Refining an antibody Fv against UPF0125 protein CGU29_11225

The target, UPF0125 protein CGU29_11225 from Pseudomonadota, has this sequence: MKIEVIYAGRQRQAIVAVNVEDDASIEAAIRKSGILQQFPEIDLASQKVGIFGKPKPLDTLLKAGDRIEIYRPAMAGARKRSGGDEADSE

The starting antibody Fv has these variable domains: VH: EVQLVESGGGLVQPGRSLRLSCAASGFTFSDNNMHWARQVPGKGLEWVSGIQSEGGSTEYADSVKGRFAMSRDNAKNSLYLEMNSLRTEDTALYYCAKEILVTTNSLQTGLDVWGQGTTVTVSS VL: DIQMTQSPSSLSASVGDRVTITCRASQSVLILLSWYQQKPGKAPKLLINSISNLQSGVPPWFSGSGSGTDFTLTISSLQPEDFATYYCQQSRLRRWTFGQGTKVEIK

Predicted starting complex, target first:
């Protein structure tokens, strides 16, 4: 199944497509996409991910046509809630 | 040449149904997500619905959800919009549009090819 | 749903003017922001996607900028063929939304 992965970095951005097995996880799709090699600044241990604007755990199983979002780290020293670029907890 | 041609518009009474068609050519239809948009004469664009290339998953604007059904036939390079329980506020020019195909290392998004539209008029 | 608000709703300008159109999203759209041009009686034409990526054949006096929730389309030197209505559009969520449009008219 085809999955899209978006990274909206401060200076560098990409949308990439990747073909994954059925029931692939978010993490599996991100690693297969090559986006981590393209953007070495991405650290999945500290950066949140989501699907269509909703935060999700890395082990979330994907559906065909999903778009994975890799969020930027939160800004140090400021707690702003302008938009949903970064995964907010309720 | 990439082309989208809408058909099936017309004059219908409120509460009735209409089916729009969009014939696609010049690209691999089955690879692309497809959309319907509409425009009331003299007004702005409104996104209506989208259908994904894989799995056929659909999404609808709130204004039409539950009344409109979008589908595709990849063997016929055709996109459809079944419009039920039509209201006067559904009167518009309806566009078929192709979403740009995302490939590796692409900044591509949006609707890169549009048809010329087909007019739907809902009036007593 | 994400609301997209354009400003101004219309403007009048002369050939050679610098024109700036803004688009504000009710929540972040990441880089998933496109601009369309529509001339009377014609279908919309994609000008810019991903905030600032000019489409093939789009003149170099168009540019896009912004981030997250605030975006700008700039026409650095308005030409006769650029009198049209311009729409921004987000594609981050499953439900896409257009701005209400900005009409650019000749003064």
């Amino acid at each position: 199944m085809k999955i899209e992965v978006i990274y909206a970095g401060r200076q560098r951005q990409a949308i990439v497509a990747v073909n994954v097995e059925d029931d692939a996880s978010i993490e599996a799709a991100i690693r297969k996409s090559g986006i981590l090699q393209q953007f070495p600044e991405i650290d999945l241990a500290s950066q949140k991910v989501g699907i269509f604007g909703k935060p999700k755990p890395l082990d979330t199983l994907l559906k065909a046509g999903d778009r994975i979002e890799i969020y930027r780290p939160a800004m140090a020293g400021a707690r702003k809630r302008s938009g949903g670029d970064e995964a907010d907890s309720e | 040449e990439v082309q989208l041609v809408e058909s099936g518009g017309g004059l219908v009474q409120p509460g009735r149904s209409l089916r729009l068609s969009c014939a696609a050519s010049g690209f691999t239809f089955s690879d692309n997500n497809m959309h319907w948009a509409r425009q009331v004469p003299g007004k702005g664009l409104e996104w209506v619905s989208g259908i994904q290339s894989e799995g056929g998953s659909t999404e609808y604007a709130d204004s039409v959800k539950g009344r409109f059904a979008m589908s595709r036939d990849n063997a016929k390079n055709s996109l459809y919009l079944e419009m039920n329980s039509l209201r006067t506020e559904d009167t518009a020019l309806y566009y078929c549009a192709k979403e740009i195909l995302v490939t590796t290392n692409s900044l591509q998004t949006g609707l890169d090819v549009w048809g010329q539209g087909t007019t739907v008029t809902v009036s007593s | 749903d994400i609301q997209m608000t354009q400003s101004p709703s219309s403007l009048s300008a002369s050939v050679g003017d610098r024109v700036t159109i803004t688009c504000r999203a009710s929540q972040s759209v990441l880089i998933l922001l496109s601009w369309y041009q529509q001339k009377p009686g014609k279908a919309p034409k994609l000008l810019i996607n991903s905030i600032s990526n000019l489409q093939s054949g789009v003149p170099p006096w168009f540019s896009g900028s912004g981030s997250g929730t605030d975006f700008t389309l700039t026409i650095s030197s308005l030409q006769p063929e650029d009198f049209a209505t311009y729409y921004c559009q987000q594609s981050r969520l499953r439900r896409w939304t257009f701005g209400q449009g900005t009409k650019v008219e000749i003064k």

The site centres on target strands carrying Lys2, Glu4, Ile6, Ala8, Gln13 to Ala17, Arg67 and Glu69. Around them lie helical Gln38 and loop residues including Phe39, Phe52 and Asp66. Numbering is sequential along each chain, without an antibody numbering scheme.

All structures and effects on binding here are computational predictions, not measurements. Each variant is compared with its parent, the best design so far.

What happens with heavy-chain E54I and N105E together? Glu54 in CDR-H2 grazes target Lys2 and Ala64, while Asn105 in CDR-H3 hydrogen-bonds to target Gln38.

Result: The variant is predicted to bind worse. Ile54 remains peripheral, and Glu105 rests against Gln38 without the hydrogen bond. A charge may be unwelcome at 105, but either mutation could be responsible.

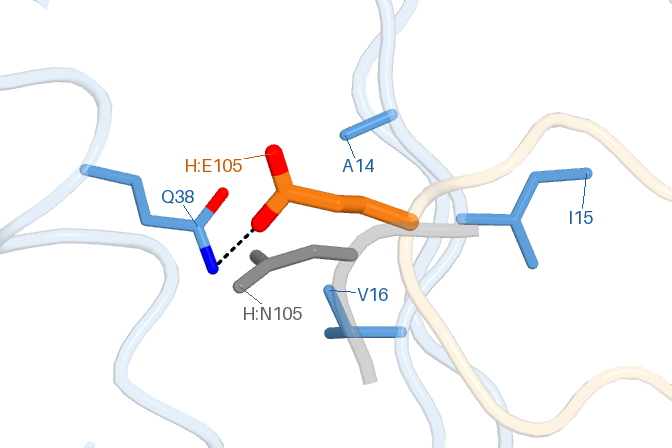
Heavy-chain N105E near target Val16 and Gln38, with the old side chain gray, the new one orange and target residues blue. Each close-up shows one of several predicted models, with close polar atoms joined by dashes; the discussion ignores those that don't recur across predictions.

How do light-chain S50R and R94Y fare? Ser50 in CDR-L2 brushes target Ile15. Arg94 in CDR-L3 lies against target Phe52 and forms a salt bridge with Asp66.

Result: Predicted affinity decreases sharply, and no reliable binding geometry emerges. Tyrosine cannot keep the salt bridge, and arginine may crowd position 50, though these effects cannot be separated.

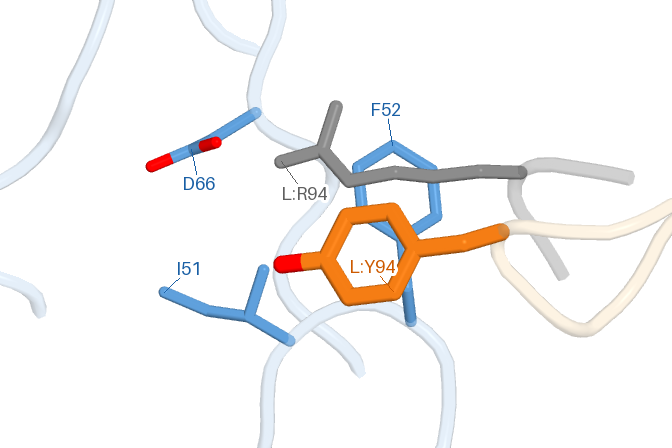
Light-chain R94Y with target Phe52 and Asp66.

What about light-chain S50A with R92H? Ser50 only skims target Ile15, whereas Arg92 in CDR-L3 packs against target Glu69, pairs with its charge and makes a backbone hydrogen bond to Arg67.

Result: The pair is predicted to be very damaging, leaving the Fv's placement uncertain. Shorter, mostly neutral histidine probably pairs poorly with Glu69, although S50A may contribute.

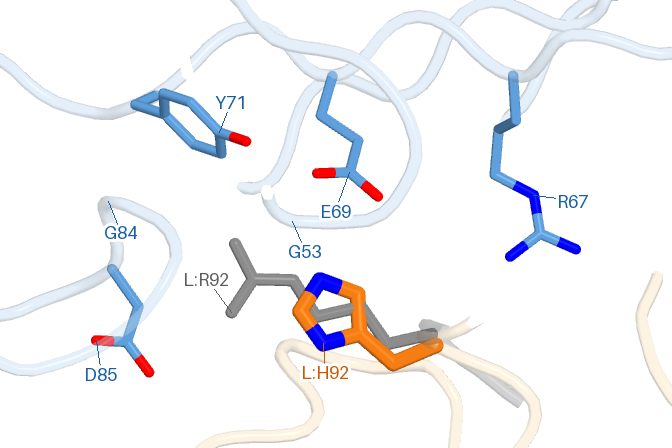
Light-chain R92H with target Arg67, Glu69 and Tyr71.

What does heavy-chain T103Y do? Thr103 in CDR-H3 lightly touches target Ile15, Val16 and Ala17.

Result: This mutation is expected to hurt. Tyr103 only skims Ile15 and Val16 and loses touch with Ala17. Compact threonine may fit better alongside this strand.

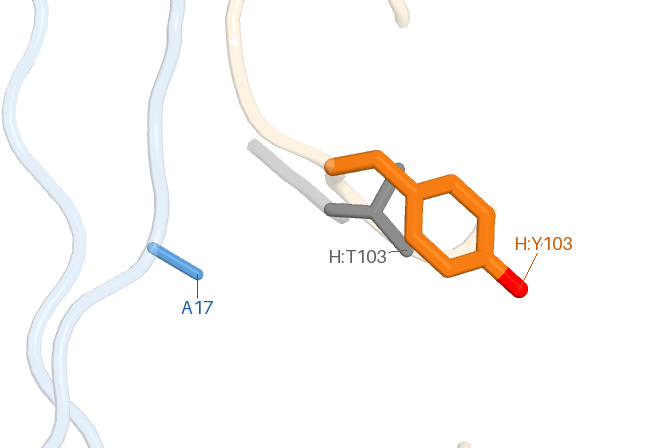
Heavy-chain T103Y beside target Ala17.

How does light-chain S91G affect the complex? Ser91 in CDR-L3 makes a backbone hydrogen bond with target Arg67.

Result: It is predicted to destabilize the complex greatly, and no dependable pose is found. Glycine retains the backbone atoms, so its flexibility or the missing side chain may unsettle the loop.

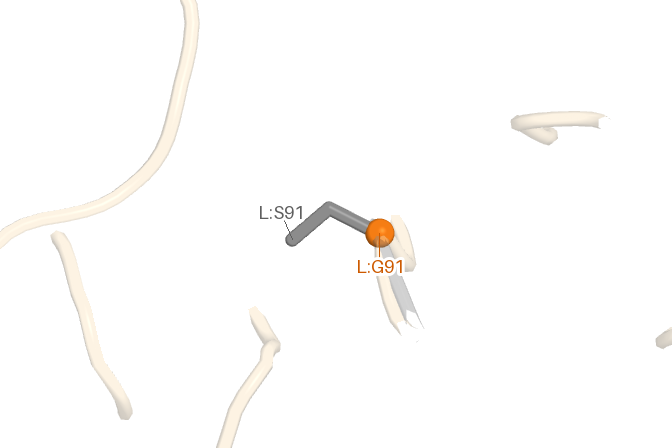
Close-up of light-chain S91G, with no target residue near enough to draw.

What follows from light-chain S28R? Ser28 in CDR-L1 has no lasting contact with the target.

Result: Predicted affinity decreases, even though Arg28 packs against target Glu90 and forms a salt bridge with it. The contacts do not explain the loss, but pairing with a probably mobile chain end may be worth little.

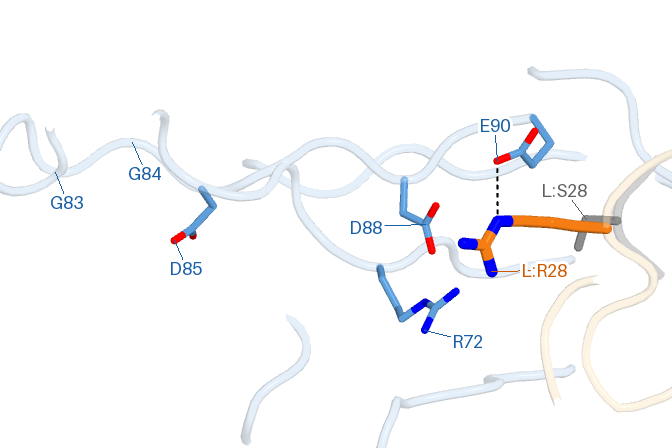
Light-chain S28R near target Asp85, Asp88 and Glu90.

How does heavy-chain N105V compare? The parent's Asn105 hydrogen-bonds to target Gln38.

Result: The variant is predicted to bind better and becomes the parent. Val105 gives up the hydrogen bond and packs against target Val16. This spot seems to favor nonpolar contact, which also fits the earlier setback involving glutamate.

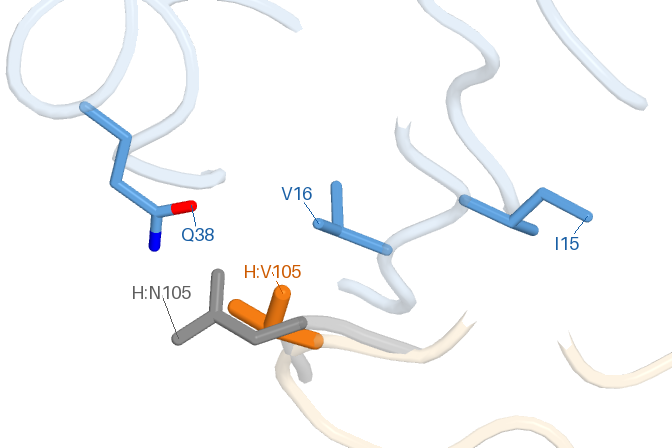
Heavy-chain N105V with target Ile15, Val16 and Gln38.

What happens with light-chain S28Q and R94K? In this parent, Ser28 grazes target Asp85, while Arg94 meets target Phe52 and pairs with Asp66.

Result: The combination is expected to hurt. Gln28 merely brushes target Asp88. Lys94 keeps Phe52 but loses the salt bridge, and light-chain Leu32 loses its packing on target Arg67. Arginine's reach and broad charged tip may matter, though R94K is not tested alone.

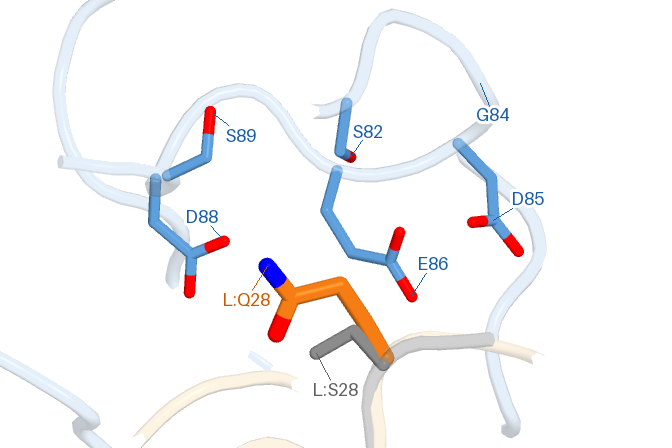
Light-chain S28Q near target Asp85 and Asp88.

What is the effect of light-chain R92P? Arg92 lies against target Glu69 and forms a salt bridge with it.

Result: Predicted affinity falls steeply, with no trustworthy pose. Proline removes the charge and constrains the backbone. Like the histidine variant, it suggests that the pairing with Glu69 matters.

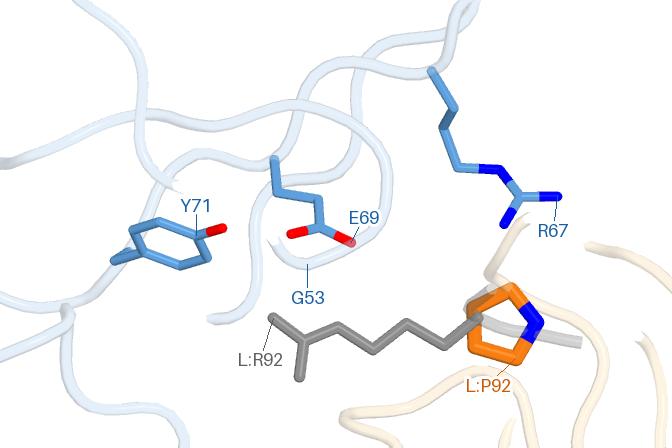
Light-chain R92P overlaid on the parent's pose, with target Arg67, Glu69 and Tyr71.

How does light-chain I31F fare? Ile31 in CDR-L1 packs against target Ile6 and Gln13.

Result: It is predicted to be highly advantageous and is carried forward. Phe31 keeps those contacts and adds target Ala8 and Ile15, although light-chain Leu32 stops packing on target Arg67. The broad ring probably covers this largely hydrophobic strand surface more fully.

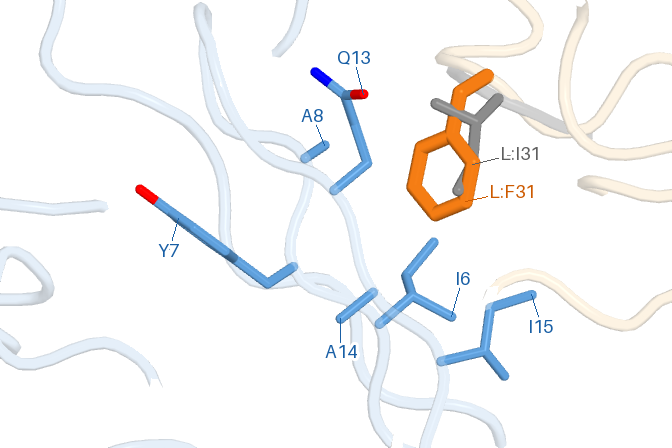
Light-chain I31F with target Ile6, Ala8, Gln13 and Ile15.

What about heavy-chain Q108F and T109Y in CDR-H3? Gln108 skims target Ile15, and Thr109 packs against it.

Result: This variant is predicted to bind worse. Phe108 still only grazes Ile15, while Tyr109 packs on target Glu4, Ile15 and Arg67 and hydrogen-bonds to Glu4 and Arg67. Heavy-chain Val102 gains packing on Glu4, but Val105 loses target Val16. The added bulk may disturb the loop enough to outweigh the new contacts.

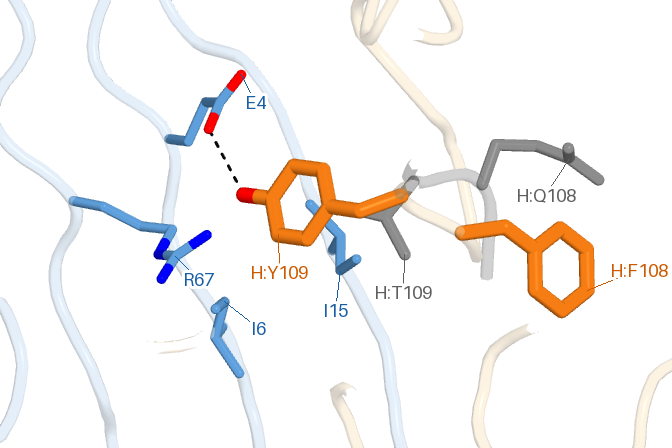
Heavy-chain Q108F and T109Y with target Glu4, Ile6, Ile15 and Arg67.

What comes of heavy-chain L101I with light-chain L30F? Leu101 in CDR-H3 brushes target Lys2. Leu30 in CDR-L1 sits against target Ala8, Glu69 and Asp88.

Result: The pair is predicted to destabilize the complex severely. Ile101 stays marginal, Phe30 trades Asp88 for target Tyr71, and heavy-chain Val105 loses target Phe39. The ring may fit poorly, but this variant alone cannot assign the blame.

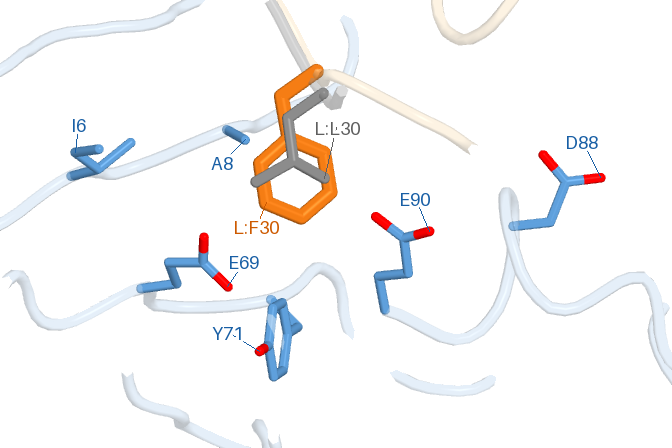
Light-chain L30F with target Ala8, Glu69, Tyr71 and Asp88.

What does light-chain F31Y do? Phe31 covers target Ile6, Ala8, Gln13 and Ile15.

Result: The added hydroxyl is expected to hurt considerably. Tyr31 hydrogen-bonds to the backbone of target Ala14 but no longer packs on Ala8 or Ile15, and heavy-chain Val102 loses target Ala17. Satisfying the hydroxyl may pull the ring off its hydrophobic seat.

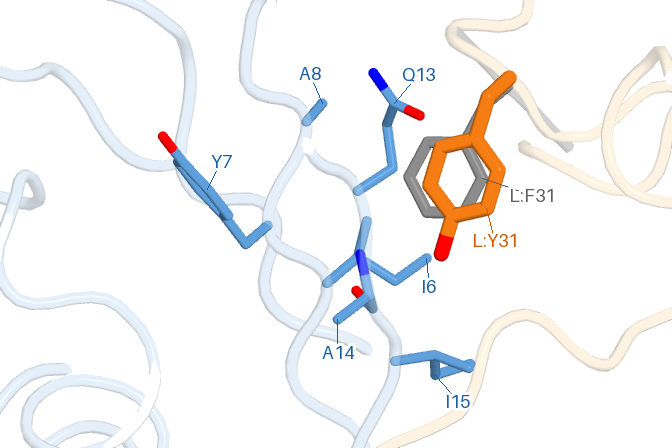
Light-chain F31Y with target Ile6, Ala8, Ala14 and Ile15.

How does light-chain L30F behave alone? The parent's Leu30 contacts target Ala8, Glu69 and Asp88.

Result: It is predicted to bind much worse, with no well-defined pose. L30F is therefore enough to cause a large predicted loss without L101I, perhaps because a rigid ring is too bulky here.

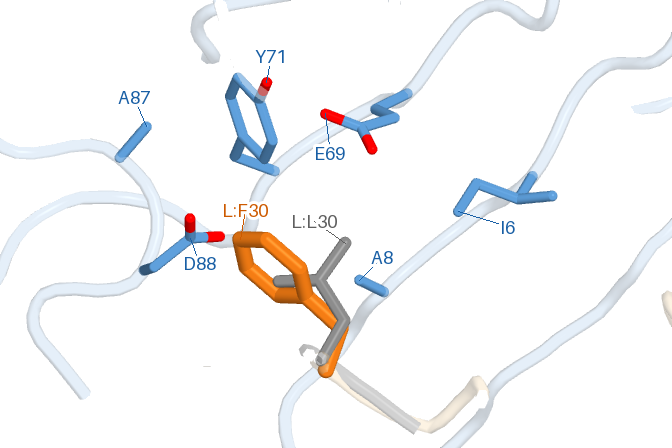
Light-chain L30F overlaid on the parent's pose, with target Ala8, Glu69 and Tyr71.

And what of light-chain L30Y, replacing the same leucine beside target Ala8, Glu69 and Asp88?

Result: Predicted affinity decreases greatly. The Fv shifts, Tyr30 packs on target Ala8 and Tyr71 but leaves Glu69 and Asp88, and light-chain Leu32 picks up target Ile15. Both aromatic replacements point to limited room at position 30.

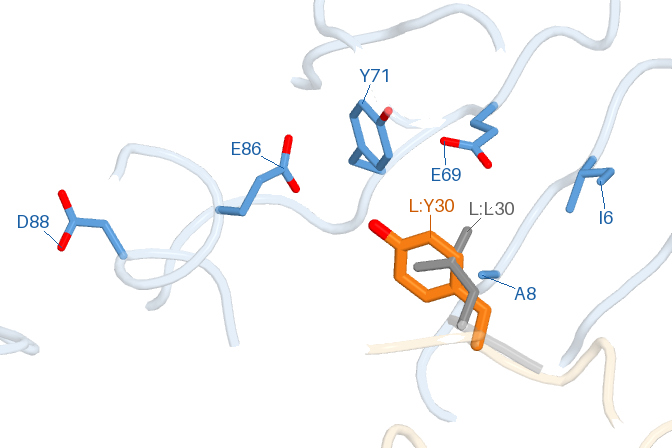
Light-chain L30Y with target Ala8, Glu69 and Tyr71.

What happens with heavy-chain Q52N and Q108N? Gln52 in CDR-H2 packs against target Gly65, and Gln108 grazes target Ile15.

Result: The pair is expected to help and is kept. Asn52 only brushes target Ala64 and Gly65, Asn108 still skims Ile15, and heavy-chain Val102 gains packing on target Glu4. Shorter side chains may let the loops settle, but the contacts explain little and neither mutation can be credited alone.

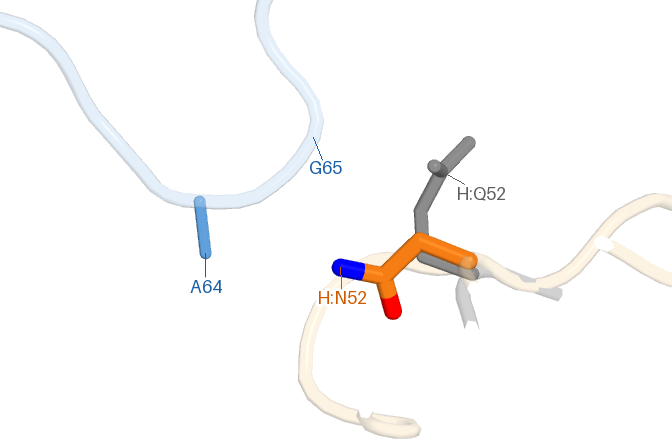
Heavy-chain Q52N beside target Ala64 and Gly65.

The best design overall carries heavy-chain Q52N, N105V and Q108N with light-chain I31F. It is predicted to bind much better than the start, through a confidently modelled interface.

Its sequences are: VH: EVQLVESGGGLVQPGRSLRLSCAASGFTFSDNNMHWARQVPGKGLEWVSGINSEGGSTEYADSVKGRFAMSRDNAKNSLYLEMNSLRTEDTALYYCAKEILVTTVSLNTGLDVWGQGTTVTVSS VL: DIQMTQSPSSLSASVGDRVTITCRASQSVLFLLSWYQQKPGKAPKLLINSISNLQSGVPPWFSGSGSGTDFTLTISSLQPEDFATYYCQQSRLRRWTFGQGTKVEIK

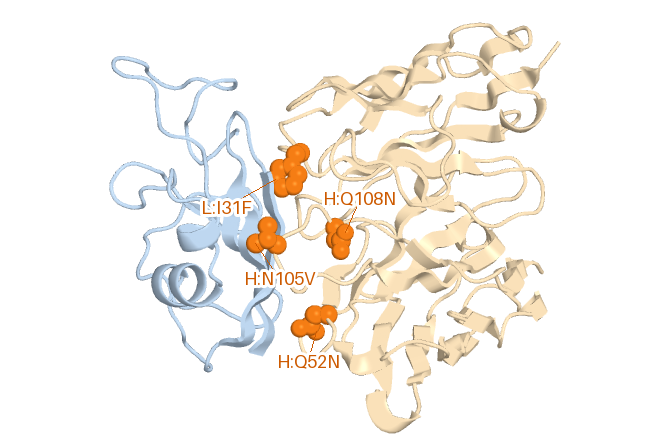
The final complex, with the target pale blue, the Fv pale orange and side chains that differ from the start as orange spheres.

For this target, the predictions favor well-fitted nonpolar side chains over the strands. Light-chain 31 prefers phenylalanine across target Ile6, Ala8, Gln13 and Ile15, while neighboring light-chain 30 does best as leucine. Heavy-chain 105 favors valine against target Val16, Gln38 and Phe39. Heavy-chain Val102 adds packing along the strands, and heavy-chain Thr103 and Ser106 pair backbone to backbone with target Ala17 and Ile15.

At the charged edge, the predictions favor keeping light-chain Ser91 and Arg92 by target Arg67 and Glu69, and probably light-chain Arg94 by target Phe52 and Asp66. Asparagines at heavy-chain 52 and 108 are favored as a pair.

They disfavor glycine or proline at the tested CDR-L3 positions, aromatic rings at light-chain 30, tyrosine at light-chain 31 or heavy-chain 103, and paired rings at heavy-chain 108 and 109. A new hydrogen bond or a salt bridge to the target's tail is no guarantee of better predicted binding, especially when existing packing is lost.